The target is a four helix bundle protein from Bacteria candidate phyla.

Target sequence: MRNPLGYKVLRTYQQGEEIYDLVKRFTSTHLHLMSDSRLIGHMDDSARSIPRNIAEGYGRNNTKQYYEFLGFSFGSLLELLEDSLELEKDIKGGRRKTKDDNGALKELSIIIKLCFGEKTMLTNQMDRIEKMVWEQGLMSQNQKLAKIMEENKRKNEQFDKWLKTIVRK

Starting nanobody, numbered sequentially along the chain: QVQLVETGGGLVQAGGSLRLSCATSGFSLRRTNEGWYRQAPGKERELVASITITGKIIYADSVKGRFTISRDNAKNTISLEMNSLKPDDTAVYYCNIYDFGRGSSNNWGQGTQVTVSS

All structures and outcomes here are computed predictions of the interface, and none has been tested by experiment.

## Mutant 1: Y98R

Y98R, in the binder's CDR3 loop, is predicted to stabilize the complex relative to the starting design. The tyrosine only grazes target E68 and F72, whereas the arginine forms a salt bridge with E68. The gain probably comes from replacing an underused ring with a flexible, positive side chain that can reach the acid. This mutant becomes the running best.

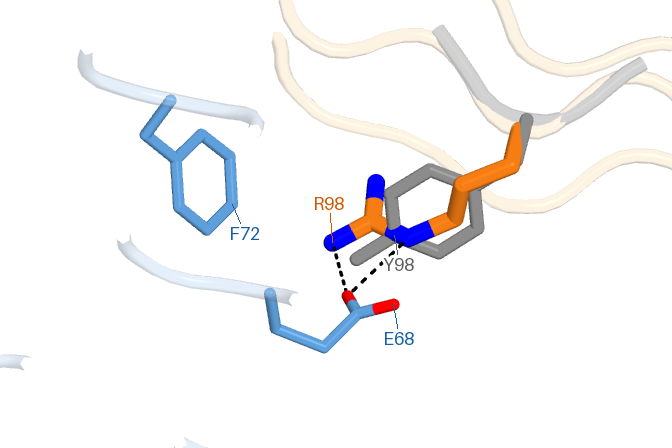
Y98R beside target E68 and F72, with the old side chain in gray, the new one in orange and target residues in blue. These views use one predicted model apiece and draw its polar contacts as dashes; the text counts only contacts that most of the models share.

## Mutant 2: N33M

N33M, in CDR1, ranks far worse than the running best and is dropped. The asparagine lightly contacts target Y67. Methionine finds no lasting partner, and the binder settles differently, with its R30 now also resting against target E82. A longer, nonpolar side chain may fit poorly where a short amide sits.

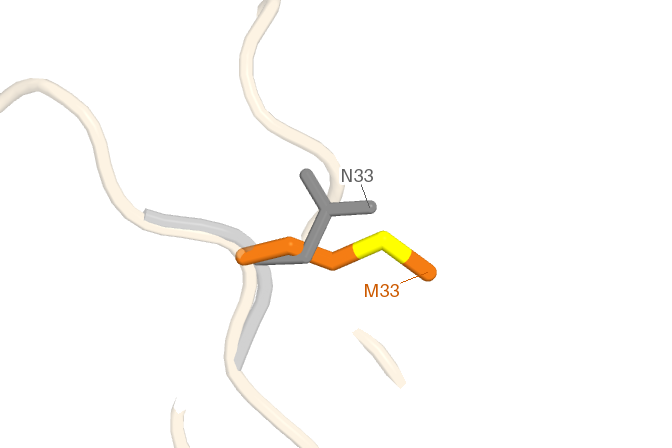
N33M, with the old binder laid onto the new pose and no target residue near enough to draw.

## Mutant 3: K56R and R98F

K56R in CDR2 and R98F in CDR3 are together expected to reduce affinity sharply, and neither is kept. Arginine at 56 preserves the lysine's salt bridge with target E130 but lies near the like charge of target K131. Phenylalanine at 98 trades the bridge to target E68 for packing against target F72. Repulsion, the lost bridge or both could be responsible.

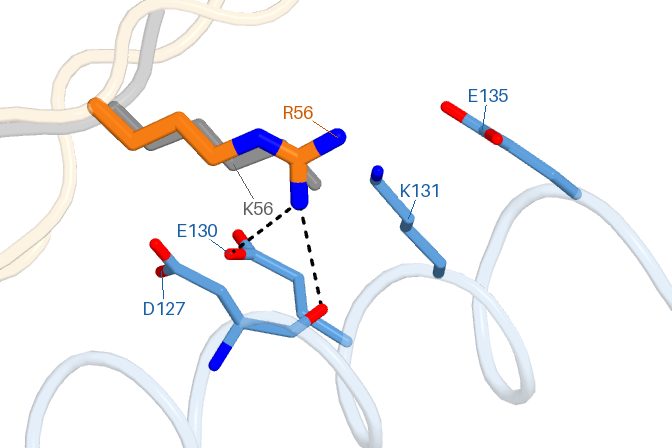
K56R among target D127, E130, K131 and E135.

## Mutant 4: R102S

R102S, in CDR3, is predicted to be harmless but brings no gain, so the running best keeps R102. The arginine bridges to target D45 and E79 and hydrogen-bonds to target H42 and S46. Serine instead hydrogen-bonds to E79 through both backbone and side chain, while the binder moves and its R30 loses the bridge to target E82. Even a richly connected residue can apparently be replaceable.

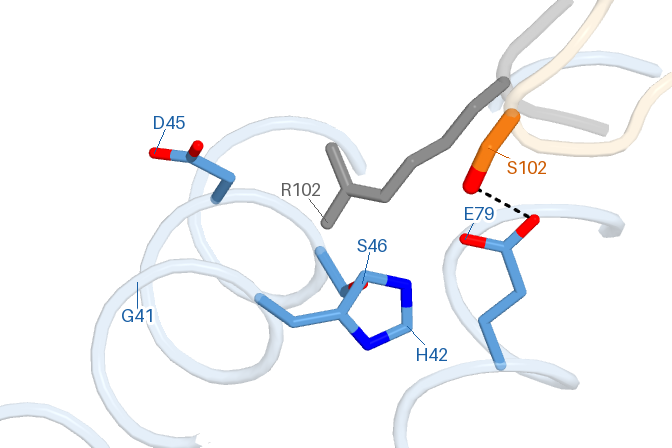
R102S with target G41, H42, D45, S46 and E79.

## Mutant 5: R30T and S104D

Combining R30T in CDR1 with S104D in CDR3 is predicted to destabilize the complex greatly, and both are discarded. Threonine gives up the salt bridge to target E82 and merely brushes target L78. Aspartate loses the serine's contact with target F72, and binder K56 no longer bridges to target E130. Both substitutions make the binder more negative against an acidic surface, a plausible shared cost.

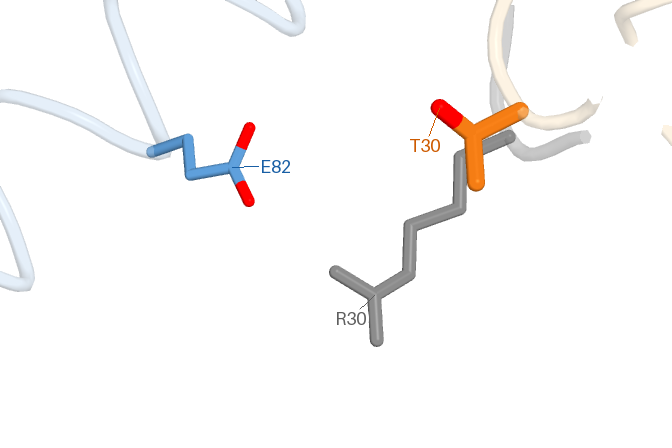
R30T next to target E82.

## Mutant 6: R31L and T32S

The CDR1 pair R31L and T32S is expected to enhance affinity and joins the running best. Leucine retains the arginine's packing against target L78 and E79 while surrendering salt bridges to target E79 and E82. Neither residue at 32 holds a consistent contact. Nonpolar fit beside L78 may matter more than charge here, although an indirect contribution from T32S cannot be excluded.

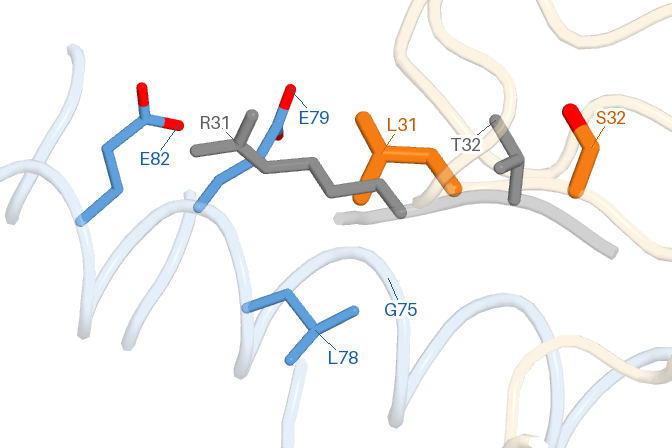
R31L and T32S with target G75, L78, E79 and E82.

## Mutant 7: S104G

With S104G in CDR3, the design ranks better, and the substitution is carried forward. Serine lies against target F72, which glycine hardly reaches. Binder R98, however, now packs against target E68 and F72, while the bridge from binder K56 to target E130 disappears. Removing the side chain may give the loop the room or flexibility to seat R98 more closely.

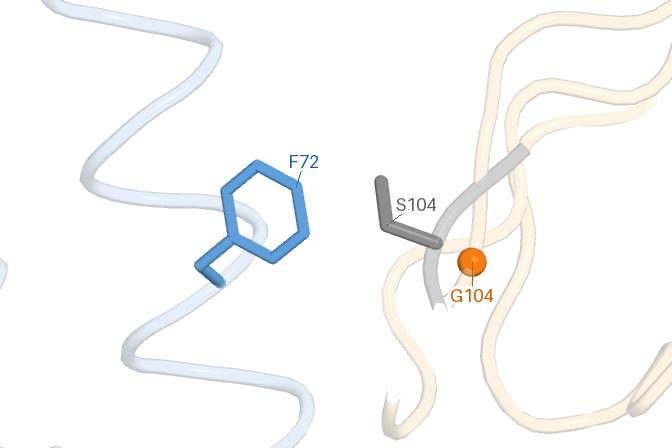
S104G beside target F72.

## Mutant 8: L31W and G101L

L31W in CDR1 and G101L in CDR3 are jointly predicted to be very harmful and are set aside. In the running best, L31 rests against target L78 and E79, and G101 skims target F72 and E79. The mutant cannot be placed reliably, so its contacts are unknown. Enlarging two residues that both border E79 may crowd the interface.

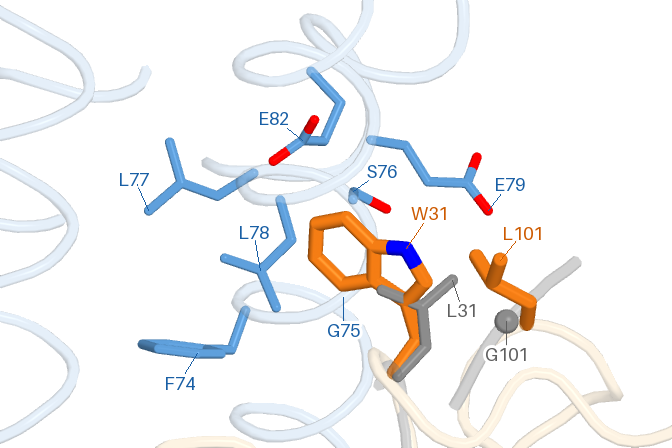
L31W and G101L laid onto the earlier design's pose, near target G75, L78, E79 and E82.

## Mutant 9: T54P and F100D

T54P in CDR2, paired with F100D in CDR3, ranks far worse, leaving the running best unchanged. T54 contacts target F74, T123 and M126 and hydrogen-bonds to target D127, while F100 covers target E68, G71 and F72. No dependable binding geometry emerges for the mutant. Proline removes a hydroxyl, and aspartate would bring negative charge toward E68, so either could contribute.

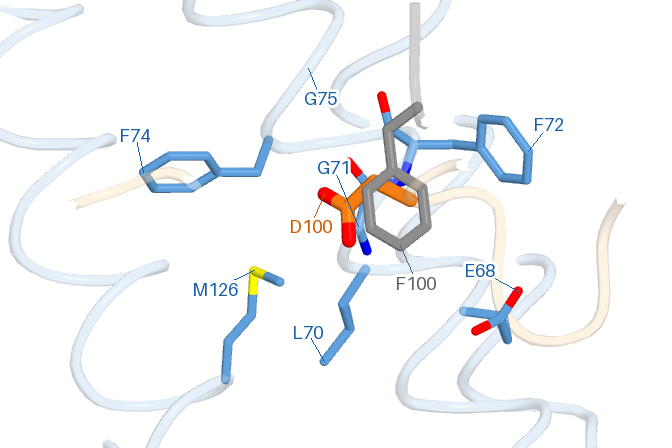
F100D laid onto the earlier design's pose, with target residues including E68, G71, F72 and F74.

## Mutant 10: F100V

F100V, in CDR3, is expected to reduce affinity severely and is not adopted. The phenylalanine lies across target E68, G71 and F72, and with valine the binder's placement becomes uncertain. A glycine in a helix leaves a shallow hollow that a flat ring can cover. Valine is also hydrophobic, but is probably too short to do this over G71.

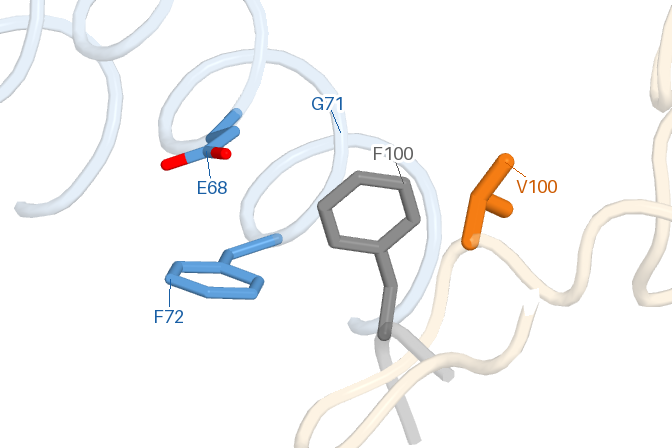
F100V with target E68, G71 and F72.

## Mutant 11: I53S and R98Y

I53S in CDR2 and the CDR3 reversion R98Y are predicted to destabilize the complex strongly, so neither is retained. I53 nestles against target F74 and L78, and R98 engages target E68 and F72. The mutant's structure is too uncertain to assign contacts. Tyrosine has already ranked below arginine at 98, and a small polar residue at 53 may add a loss of hydrophobic packing.

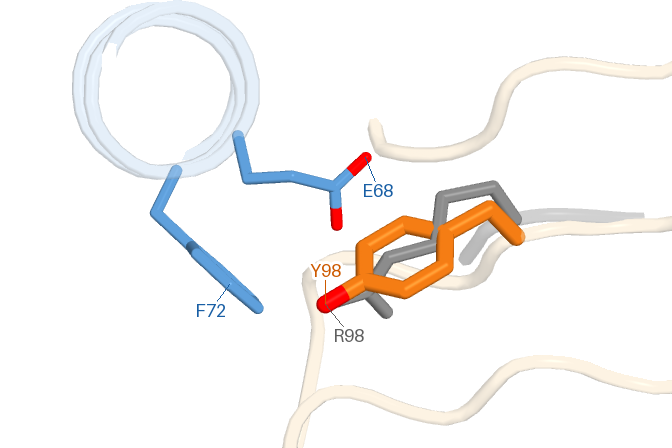
R98Y laid onto the earlier design's pose, beside target E68 and F72.

## Mutant 12: R98W

R98W, in CDR3, ranks worse, and arginine stays. Tryptophan spreads over target K64, Y67 and E68, but exchanges the E68 salt bridge for a hydrogen bond and leaves target F72. Binder K56 regains target E130, yet binder I53 loses target L78, and binder T54 loses target M126 and D127. The large ring seems to make its contacts at the expense of CDR2 packing.

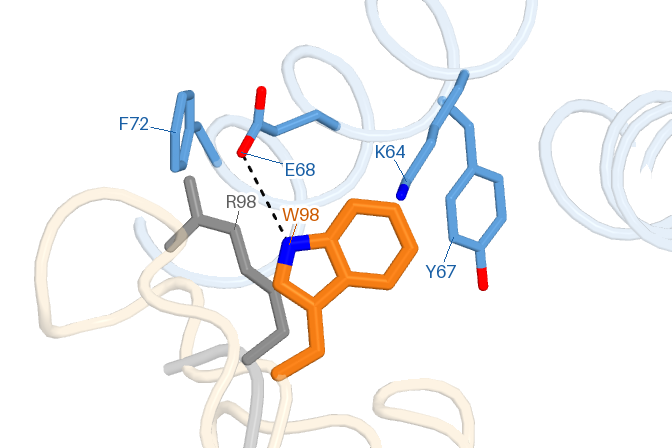
R98W among target K64, Y67, E68 and F72.

## Mutant 13: I58R and G101K

I58R in CDR2 and G101K in CDR3 are together predicted to be helpful, and both enter the running best. Arginine maintains the isoleucine's packing against target E130 and W134 and adds a salt bridge to E130, though binder A60 parts from W134. Lysine, like glycine, only grazes target F72 and E79. The new bridge is an attractive explanation, but extra positive charge at 101 could also help.

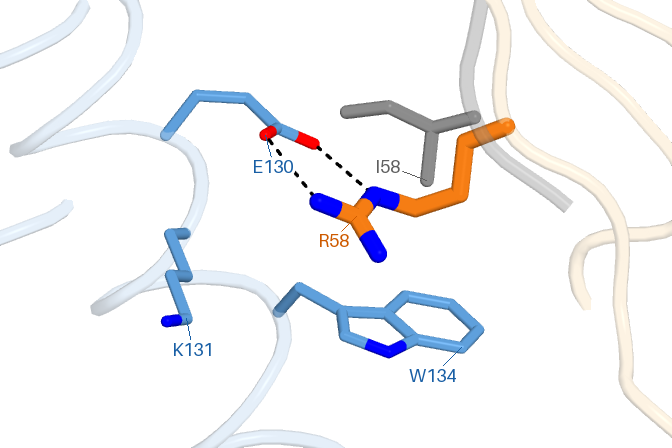
I58R with target E130, K131 and W134.

## Mutant 14: L31P and G104M

L31P in CDR1 with G104M in CDR3 is expected to reduce affinity greatly, and the pair is dropped. Proline meets target G75 in place of L78 and E79, and methionine lacks even the glycine's faint contact with target F72. Binder N33, I53 and R98 also lose their respective contacts with target Y67, L78 and F72. Such scattered losses suggest altered loop shapes, which either substitution could cause.

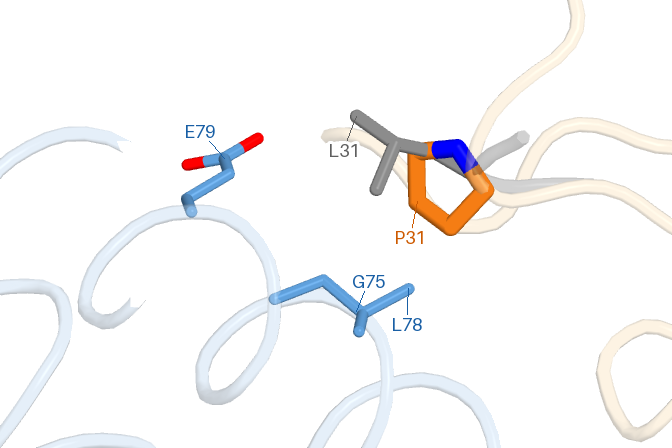
L31P near target G75, L78 and E79.

## Mutant 15: K101E

The CDR3 charge reversal K101E is predicted to be very harmful, so lysine remains. The lysine sits loosely by target F72 and E79, whereas glutamate is modelled in a salt bridge with target K106, outside the original site. Repulsion near E79 may drive the binder to another position. A new salt bridge evidently need not mean a better interface.

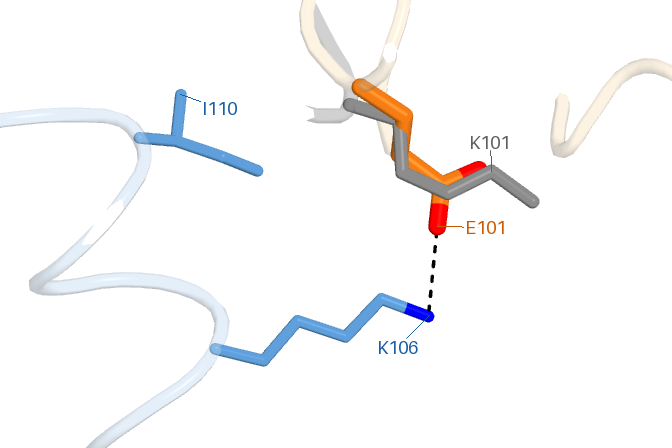
K101E with target K106 and I110, the old binder laid onto the new pose.

## Mutant 16: T54P

T54P alone, in CDR2, ranks far worse and is not kept. Threonine fits against target F74, T123 and M126 while hydrogen-bonding to target D127, and the proline mutant has no trustworthy placement. Proline cannot donate a hydrogen bond and restricts the backbone, either of which may explain the loss. It is thus predicted to be damaging even without F100D.

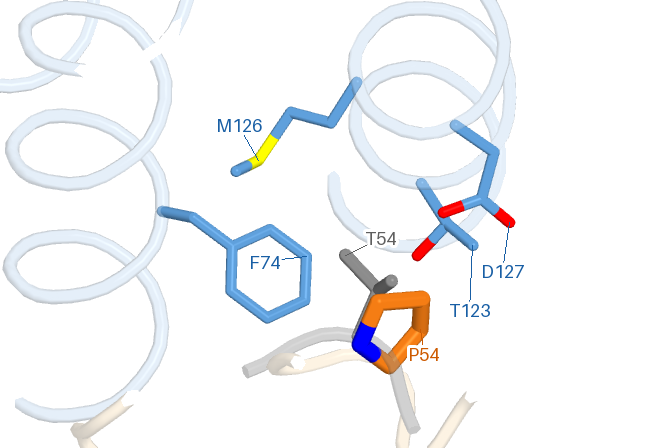
T54P laid onto the earlier design's pose, with target F74, T123, M126 and D127.

## The resulting interface

The overall best is mutant 13, which carries R31L, T32S, I58R, Y98R, G101K and S104G. It ranks far better than the starting design, and its interface is predicted with confidence.

Final sequence: QVQLVETGGGLVQAGGSLRLSCATSGFSLRLSNEGWYRQAPGKERELVASITITGKIRYADSVKGRFTISRDNAKNTISLEMNSLKPDDTAVYYCNIRDFKRGGSNNWGQGTQVTVSS

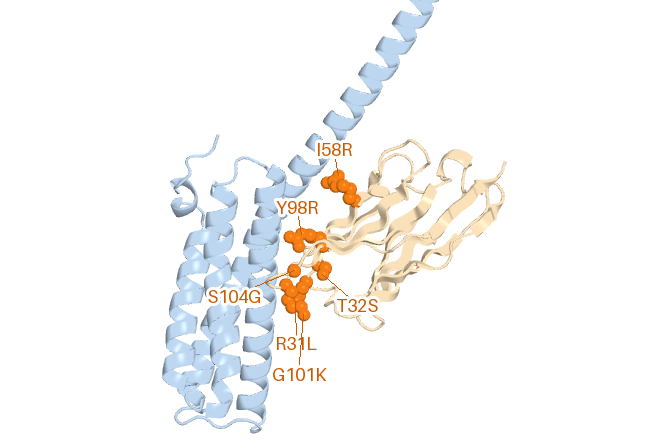
The whole final complex, with the target in pale blue, the binder in pale orange and side chains that differ from the start as orange spheres.

The predictions favor close nonpolar packing bordered by positive charge. The clearest requirements are a ring at binder position 100, over target G71 and F72, and a residue such as threonine at 54 that packs while hydrogen-bonding to target D127. Medium-sized aliphatic side chains at 31 and 53 cover target L78, although they are tested only in paired substitutions. A short polar residue appears to suit position 33, opposite target Y67.

Around this core, the favored binder has arginines at 98 and 58, each combining a salt bridge (to target E68 or E130) with packing against an aromatic residue (target F72 or W134). Binder R30 pairs with target E82, and in the framework L47 meets target W134 and E44 pairs with target K144. Position 102 tolerates serine, and glycine is preferred at 104.

The predictions argue against acidic residues in CDR3, proline at 54, a small side chain at 100, methionine at 33 and aromatic replacements for R98. On the less direct evidence of paired substitutions, they also disfavor proline or tryptophan at 31, leucine at 101 and added bulk at 104.